A nanobody against a Paenibacillus acyl carrier protein

The most distinctive residue of this site is a serine at the start of a helix, where acyl carrier proteins typically attach their phosphopantetheine arm. The target is such a protein from an unclassified Paenibacillus, possibly one domain of it, and the binder is a 117-residue nanobody. All structures and binding changes here are computed predictions, not measurements.

Target: MDHNKIDSVLKPILLEVMREGTNIDEIREDTDLINDLALDSILIVNLFAELEEEFRISIRAKDLEQPILKEYRYLKQFVMEKISDDDGMAD

Starting nanobody: QVQLQESGGGLVQPGGSLRLSCAASGSTFSGNFVGWYRQAPGKQREPVAISVSASYQLYAEPVKGRFTISRDNAQNKVYLQMNSLKPEDTAVYYCWLFILSGYENSWGQGTQVTVSS

Here is the predicted structure of the unmutated complex.
């Protein structure tokens, strides 16, 4: 999945998880998901569940060592890497 | 200043159980990630169990089904129940708090768990 296609899936997921009123234009590459978009731990659980279902990936304890919520581009990179790893190992 | 205090470590025989406890001051577990990491001699520190919220926990594969993380947000404590312990579980276990708003890690001093006959 390329960068343009992943944005078209990932940004709507973020909007669905967040409180009403968040605009898709507020989600830029360097947007801080916790502080700019007010994600709390409850919303993060919902986000992780949606990512696992939509992309068919598994989020594991070791994945939380990465700052995947600090910027949108880090979350995007994490999802892209998980898709590639799972596809390469699914055979 | 955030301070984390672990307790409950010790020497136990294979197949035994231990319960680790961690108390925090200077910050709250509610609304943040909390959990346990471990570091065995000559190895990198690795996550063992992370409570993302009261209802969502993540476990490392080697401990699934044997370890259970729980938290008591009212008392600001987190626990690790370790059952069916194996020599491979021997490590220093660290309490971990991740303060979401600042992306800040806080670590305890560690408690030794030794599984040996």
């Amino acid at each position: 999945m390329d960068h343009n296609k992943i944005d078209s899936v990932l940004k709507p997921i973020l909007l669905e998880v967040m409180r009403e009123g968040t605009n898709i234009d507020e989600i830029r590459e360097d947007t801080d998901l916790i502080n700019d978009l007010a994600l709390d731990s409850i919303l993060i659980v919902n986000l992780f569940a949606e990512l696992e279902e939509e992309f068919r990936i598994s989020i594991r304890a070791k994945d939380l060592e990465q700052p995947i919520l600090k910027e949108y581009r880090y979350l995007k990179q994490f999802v892209m890497e998980k898709i590639s790893d799972d596809d390469g190992m699914a055979d | 200043q955030v301070q984390l205090q672990e307790s409950g470590g010790g020497l136990v025989q294979p197949g035994g159980s231990l319960r680790l406890s961690c108390a925090a001051s200077g910050s709250t577990f509610s609304g943040n990630f909390v959990g346990w990491y471990r570091q065995a001699p000559g190895k990198q520190r690795e996550p063992v169990a992370i409570s993302v919220s009261a209802s969502y926990q993540l476990y490392a594969e080697p401990v699934k089904g044997r370890f259970t993380i729980s938290r008591d947000n009212a008392q600001n404590k987190v626990y690790l129940q370790m059952n069916s312990l194996k020599p491979e579980d021997t490590a220093v276990y660290y309490c971990w708090l991740f303060i979401l708003s600042g992306y800040e890690n806080s670590w305890g001093q560690g408690t030794q768990v030794t599984v040996s006959s």

Numbering is sequential along each chain, with no antibody scheme. The serine is target S41, and near it lies a hydrophobic surface of I44, V45, F48 and L64. The binder initially covers this with F33 from CDR1 and I50, Y56 and L58 from CDR2, while CDR3 reaches target I34, N35 and L69. Every swap is in the binder, and each design is compared with the template, the best design up to that point.

When you put G31Y + V52L + Y103E into the binder, predicted affinity falls, and no reliable complex emerges. Binder G31 and V52 only graze the target, but Y103 lies against target I34, L69 and K70 and hydrogen-bonds to D32 and the L69 backbone. Glutamate would replace that ring with a negative charge near D32, a plausible cost, though the other swaps may contribute.

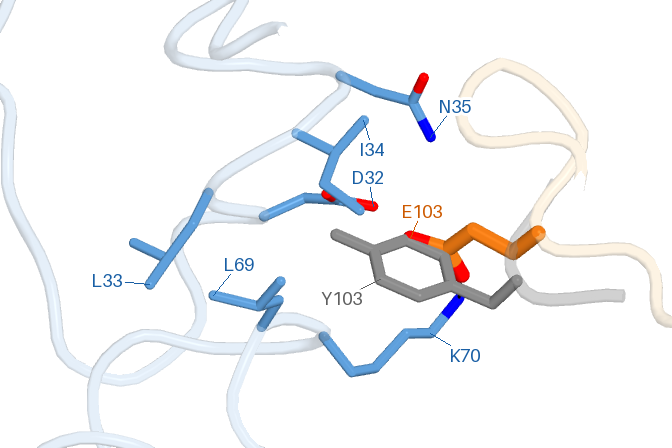
Y103E near target D32, I34, L69 and K70, with the old side chain gray, the new one orange and target residues blue. Here and below, any dashes link polar atoms that lie close in one sampled model; the description keeps to bonds found in a majority of the models.

What I50L + S53D + S101V does, basically, is boost predicted binding, and this becomes the template. In CDR2, L50 keeps the contacts with target A61 and L64, while D53 hydrogen-bonds to target S41, which the serine hardly reached. In CDR3, V101 retains a backbone hydrogen bond to target N35. A carboxylate is a good partner for a hydroxyl, but the three swaps share the credit.

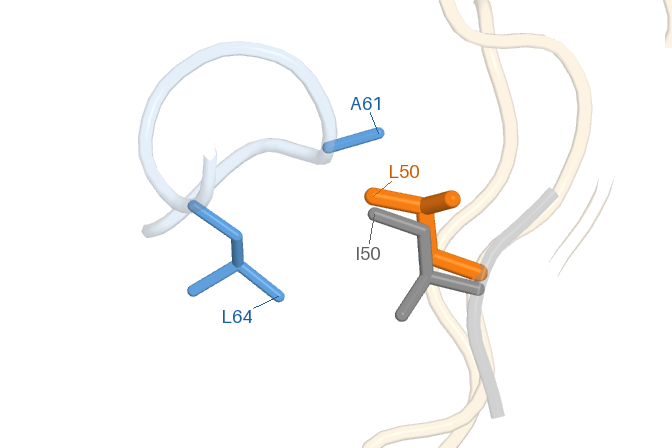
I50L beside target A61 and L64.

For V52I + Y56R, the computed result is a gain in binding, and both swaps are carried forward. Binder I52 sits against target V45, F48 and L64, where valine touched I44, V45 and F48. R56 gives up the tyrosine's contact with F48, keeps V45 and forms a salt bridge with target E52. Arginine seems suited to this border, with an aliphatic stem for the valine and a charged tip for the acid.

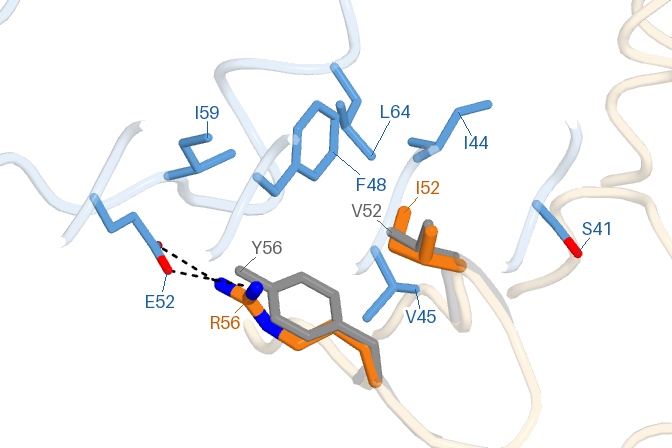
V52I + Y56R near target V45, F48, E52 and L64.

The predicted grip of I52V + D53S + R56Y is far looser than the template's. These returns to starting residues remove the hydrogen bond to target S41 and the salt bridge to target E52, and binder V52 rests only on F48. The tyrosine regains F48, apparently too little compensation.

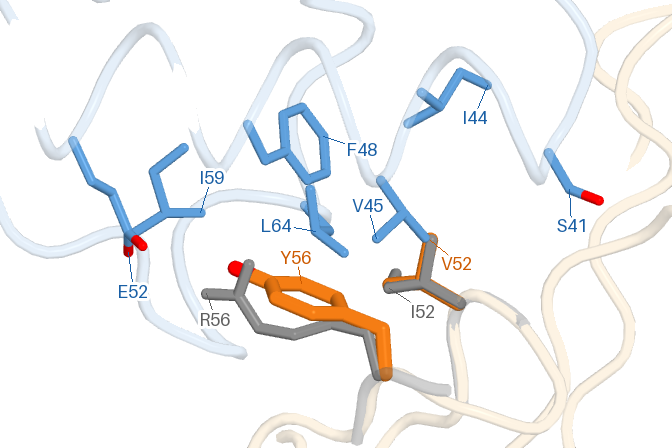
I52V + R56Y near target V45, F48, E52 and L64.

With I52V + R56Y + V101S in the binder, predicted affinity falls. Binder V52 loses target L64, Y56 offers target E52 a hydrogen bond in place of the salt bridge, and S101 keeps the backbone bond to N35. The loss is smaller than in the previous design, suggesting that D53 matters more than V101.

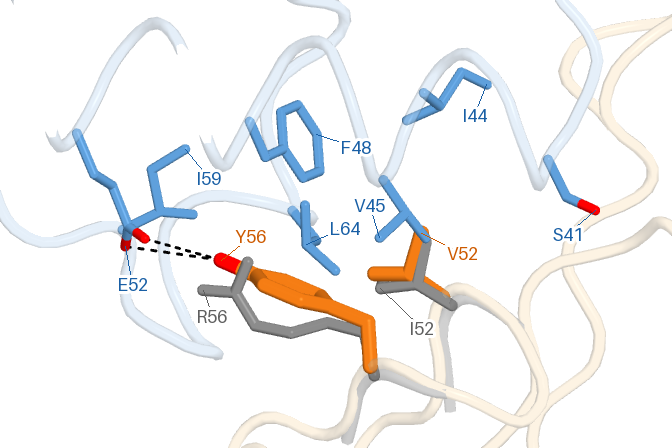
I52V + R56Y among target I44, V45, F48 and E52.

F33H + L50T + V101W sharply reduces predicted binding and leaves the placement uncertain. In the template, binder F33 covers target I44, L64 and L69, and L50 covers A61 and L64. Histidine and threonine would bring polar groups to this greasy surface, while tryptophan adds bulk near target N35. Any of them could be responsible.

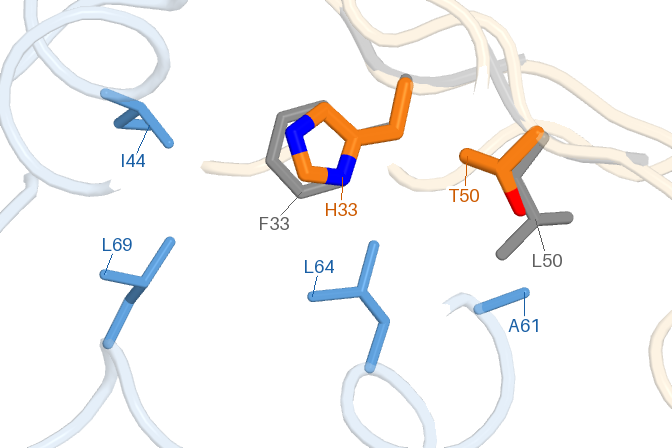
F33H + L50T, laid onto the template's pose, near target I44, A61, L64 and L69.

Binding of S55N + Y103D comes out far below the template in the model, with no dependable pose. Binder S55 only brushes target V45, whereas Y103 has extensive contacts from D32 and I34 to L69 and K70. Trading the ring for a short acid is the likelier cause.

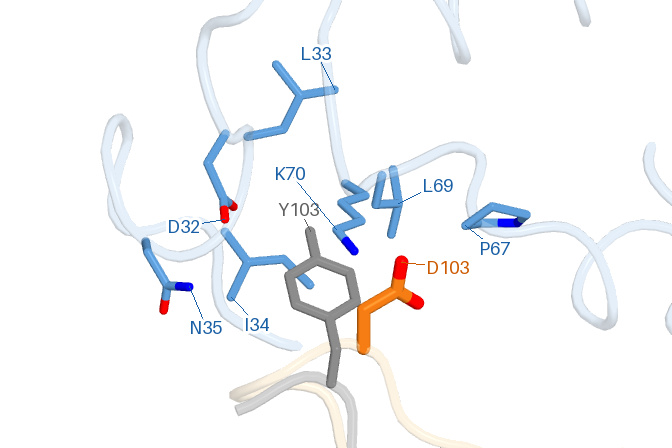
Y103D near target D32, I34, L69 and K70.

The G102L variant's predicted grip is tighter, and it becomes the template. The gain belongs to this swap alone, yet neither glycine nor leucine makes lasting contact with the target, so contacts do not explain it. Leucine may restrict CDR3 to a useful shape.

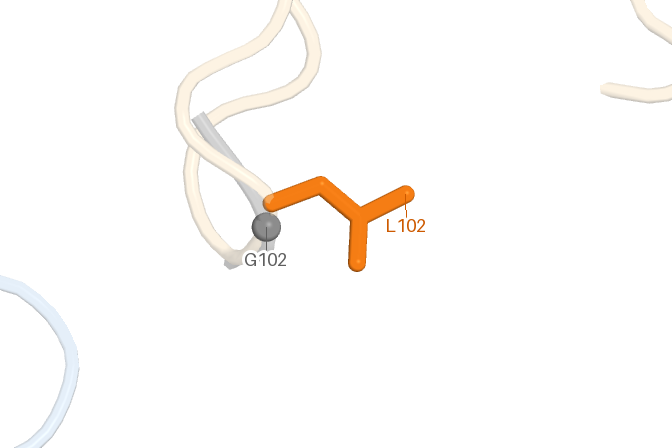
G102L, with no target residue close enough to be drawn.

Putting in L50A + S55P lowers predicted affinity. Binder A50 loses target A61 and scarcely reaches L64, while P55 gains contact with I42 and V45. The proline's new contacts probably cannot make up for the space the leucine leaves, though its rigidity could also cost something.

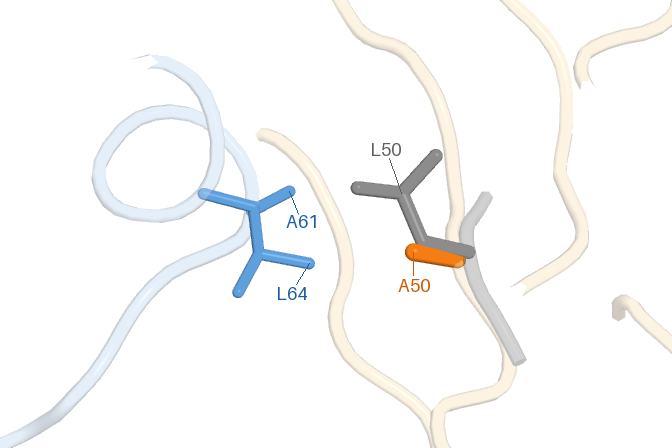
L50A beside target A61 and L64.

What I52V + D53S does is reduce predicted binding. Binder V52 keeps target V45 and exchanges L64 for F48, and S53 loses the hydrogen bond to S41. A new bond from binder K64 to the backbone of target A90 does not rescue the design. Even with R56 retained, the model prefers isoleucine and aspartate as a pair.

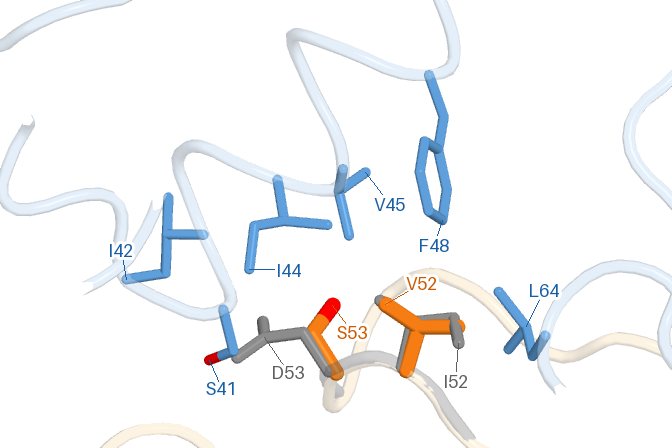
I52V + D53S near target S41, V45, F48 and L64.

For L50E, the result is a large loss in computed binding. The glutamate hydrogen-bonds to the backbone of target A61 but leaves L64. Nearby contacts rearrange, with binder F33 losing target L69 and framework P47 losing A61 and K62. This single swap suggests that one hydrogen bond cannot pay for placing a charge where hydrophobic cover is needed.

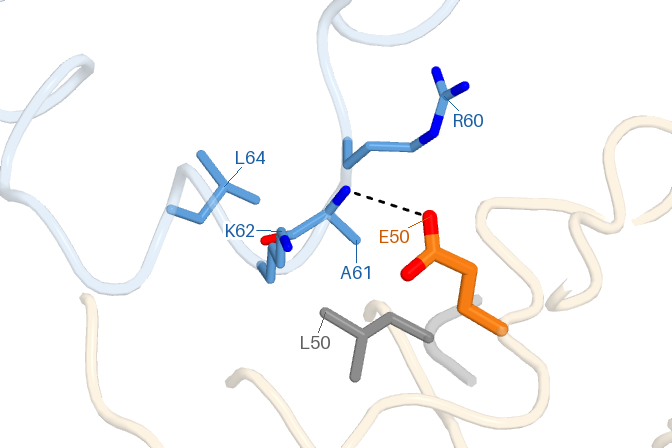
L50E near target R60, A61, K62 and L64.

G31N + L100D + Y103W has a far looser predicted grip, and the model cannot place it with confidence. Template L100 lies on target I34, S41 and I44, a largely nonpolar setting that should suit aspartate poorly. Tryptophan may also misfit where Y103 now bonds to the backbone of target I68, L69 and K70. These effects cannot be separated from each other or from G31N, near target S41.

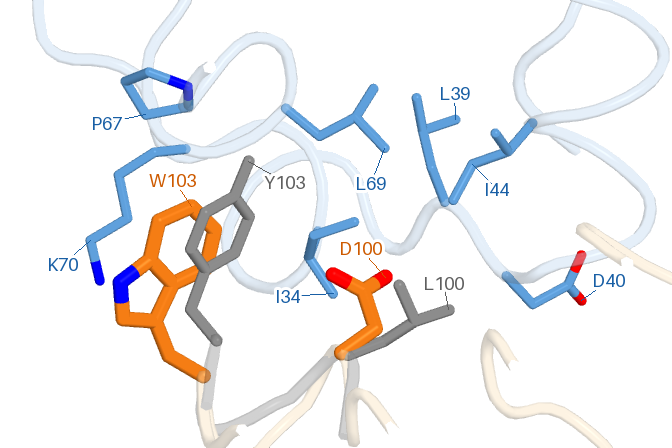
Y103W + L100D, laid onto the template's pose, near target I34, D40, I44, L69 and K70.

When F33L + D53Q + L58W goes in, predicted affinity drops steeply and no trustworthy pose remains. The swaps remove the ring over target I44, L64 and L69, lengthen and neutralize the partner of S41, and add bulk beside A61 and L64. Lost contact and crowding are both possible explanations.

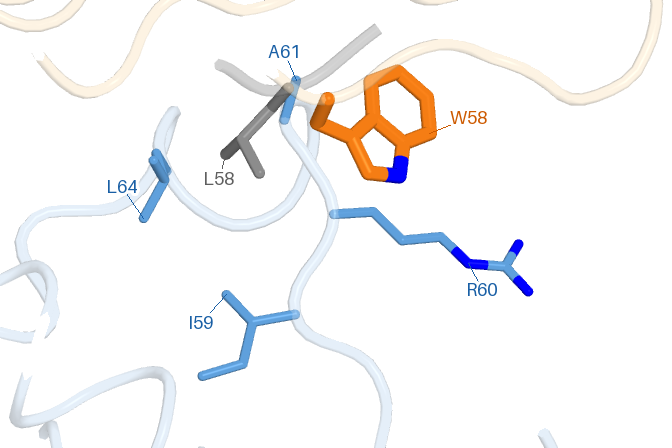
L58W near target I59, R60, A61 and L64.

D53S + R56Y + V101P greatly reduces predicted binding. Binder P101 keeps the backbone bond to target N35, but the bonds to S41 and E52 disappear, and binder F33 loses target L64. Both designs combining D53S with R56Y fare very poorly, which supports a role for these polar anchors.

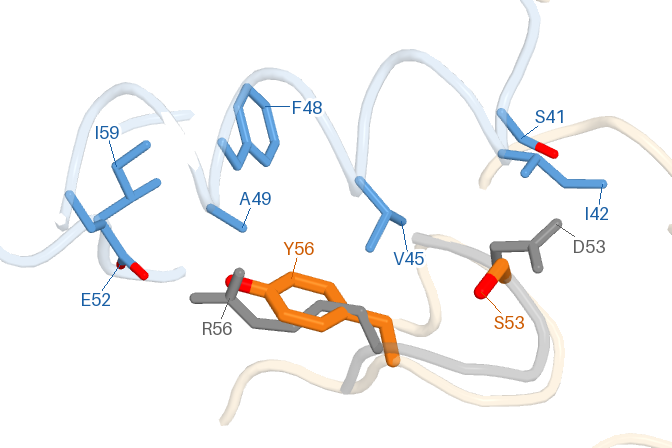
R56Y + D53S near target S41, V45, F48 and E52.

Computed binding of F33L + L50I + D53S shows a large loss against the template. Binder I50 still touches target A61 and L64, but L33 loses L69 and only skims I44 and L64, and S53 drops the bond to S41. Leucine appears too small to do the ring's job, so hydrophobicity alone is probably insufficient at position 33.

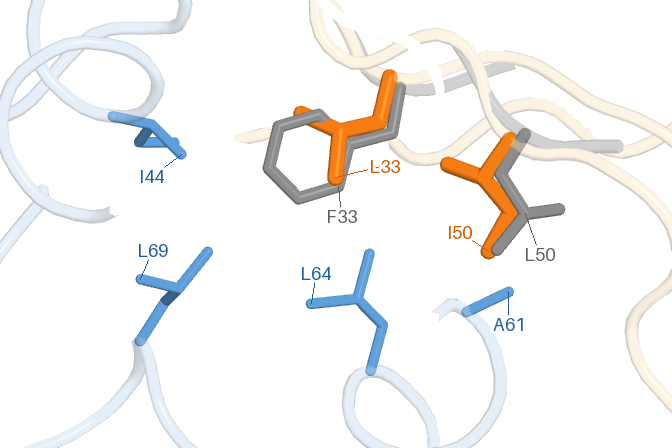
F33L + L50I near target I44, A61, L64 and L69.

The modelled grip of D53I + L58I is looser. Binder I53 trades the hydrogen bond for nonpolar contact with target S41, I42 and V45, while I58 shifts from L64 toward R60. Binder F33 and I52 also lose target L64, and the R56 salt bridge breaks. The added contact seems to come at the expense of the interface's center.

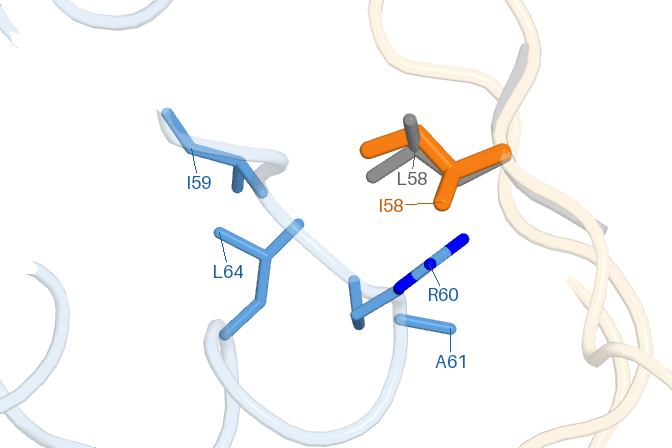
L58I near target I59, R60, A61 and L64.

With L58M + Y103T, predicted affinity falls a long way. Binder M58 keeps target A61 and L64 and adds I59 and R60. T103, however, touches only K70, losing the tyrosine's other contacts and its hydrogen bonds to the target backbone, and binder D53 leaves S41. The missing tyrosine is the more likely cause.

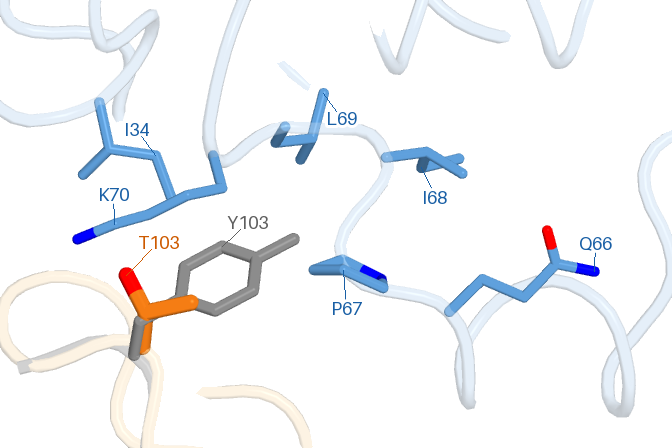
Y103T near target I34, P67, I68, L69 and K70.

What G31S + F33W + R56K does is cut predicted binding heavily. Binder S31 remains at the fringe of target S41, and W33 touches the same residues as phenylalanine. K56 keeps target V45 but makes no salt bridge with E52, and binder D53 comes off S41. Lysine's shorter reach or a shift caused by the larger ring could be at fault.

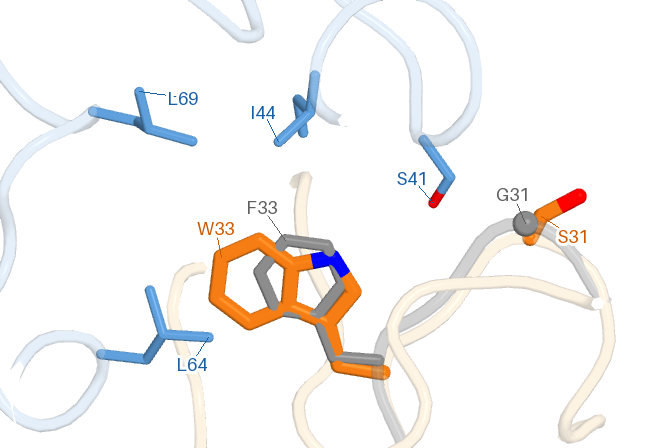
F33W + G31S near target S41, I44, L64 and L69.

The best design overall is the template established by G102L, carrying I50L + V52I + S53D + Y56R + S101V + G102L. It is predicted to bind far better than the starting nanobody, with a confidently modelled interface.

Final nanobody: QVQLQESGGGLVQPGGSLRLSCAASGSTFSGNFVGWYRQAPGKQREPVALSIDASRQLYAEPVKGRFTISRDNAQNKVYLQMNSLKPEDTAVYYCWLFILVLYENSWGQGTQVTVSS

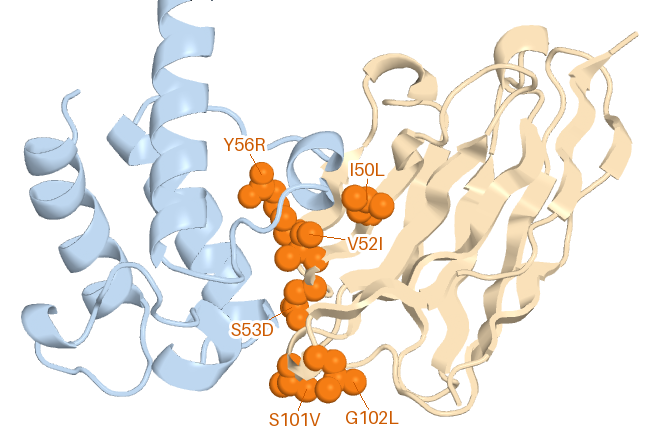
The final complex, with the target pale blue, the binder pale orange and side chains that differ from the start as orange spheres.

The predictions favor close hydrophobic cover of target I44, V45, A61 and L64, supplied by binder F33, L50, I52 and L58, with L100 extending it to I34. At the edges they favor aspartate at binder position 53 for target S41, arginine at 56 for target E52, and tyrosine at 103 against the target's P67 to K70 loop. Position 101 bonds to target N35 through its backbone, so the case for valine is weaker, while leucine at 102 helps without steady contact.

The clearest thing to avoid is an acid at binder position 50. Designs that shrink that residue, replace F33 or Y103, put an acid at 100, or lose the bonds to target S41 and E52 are also disfavored, although that evidence comes from combined swaps.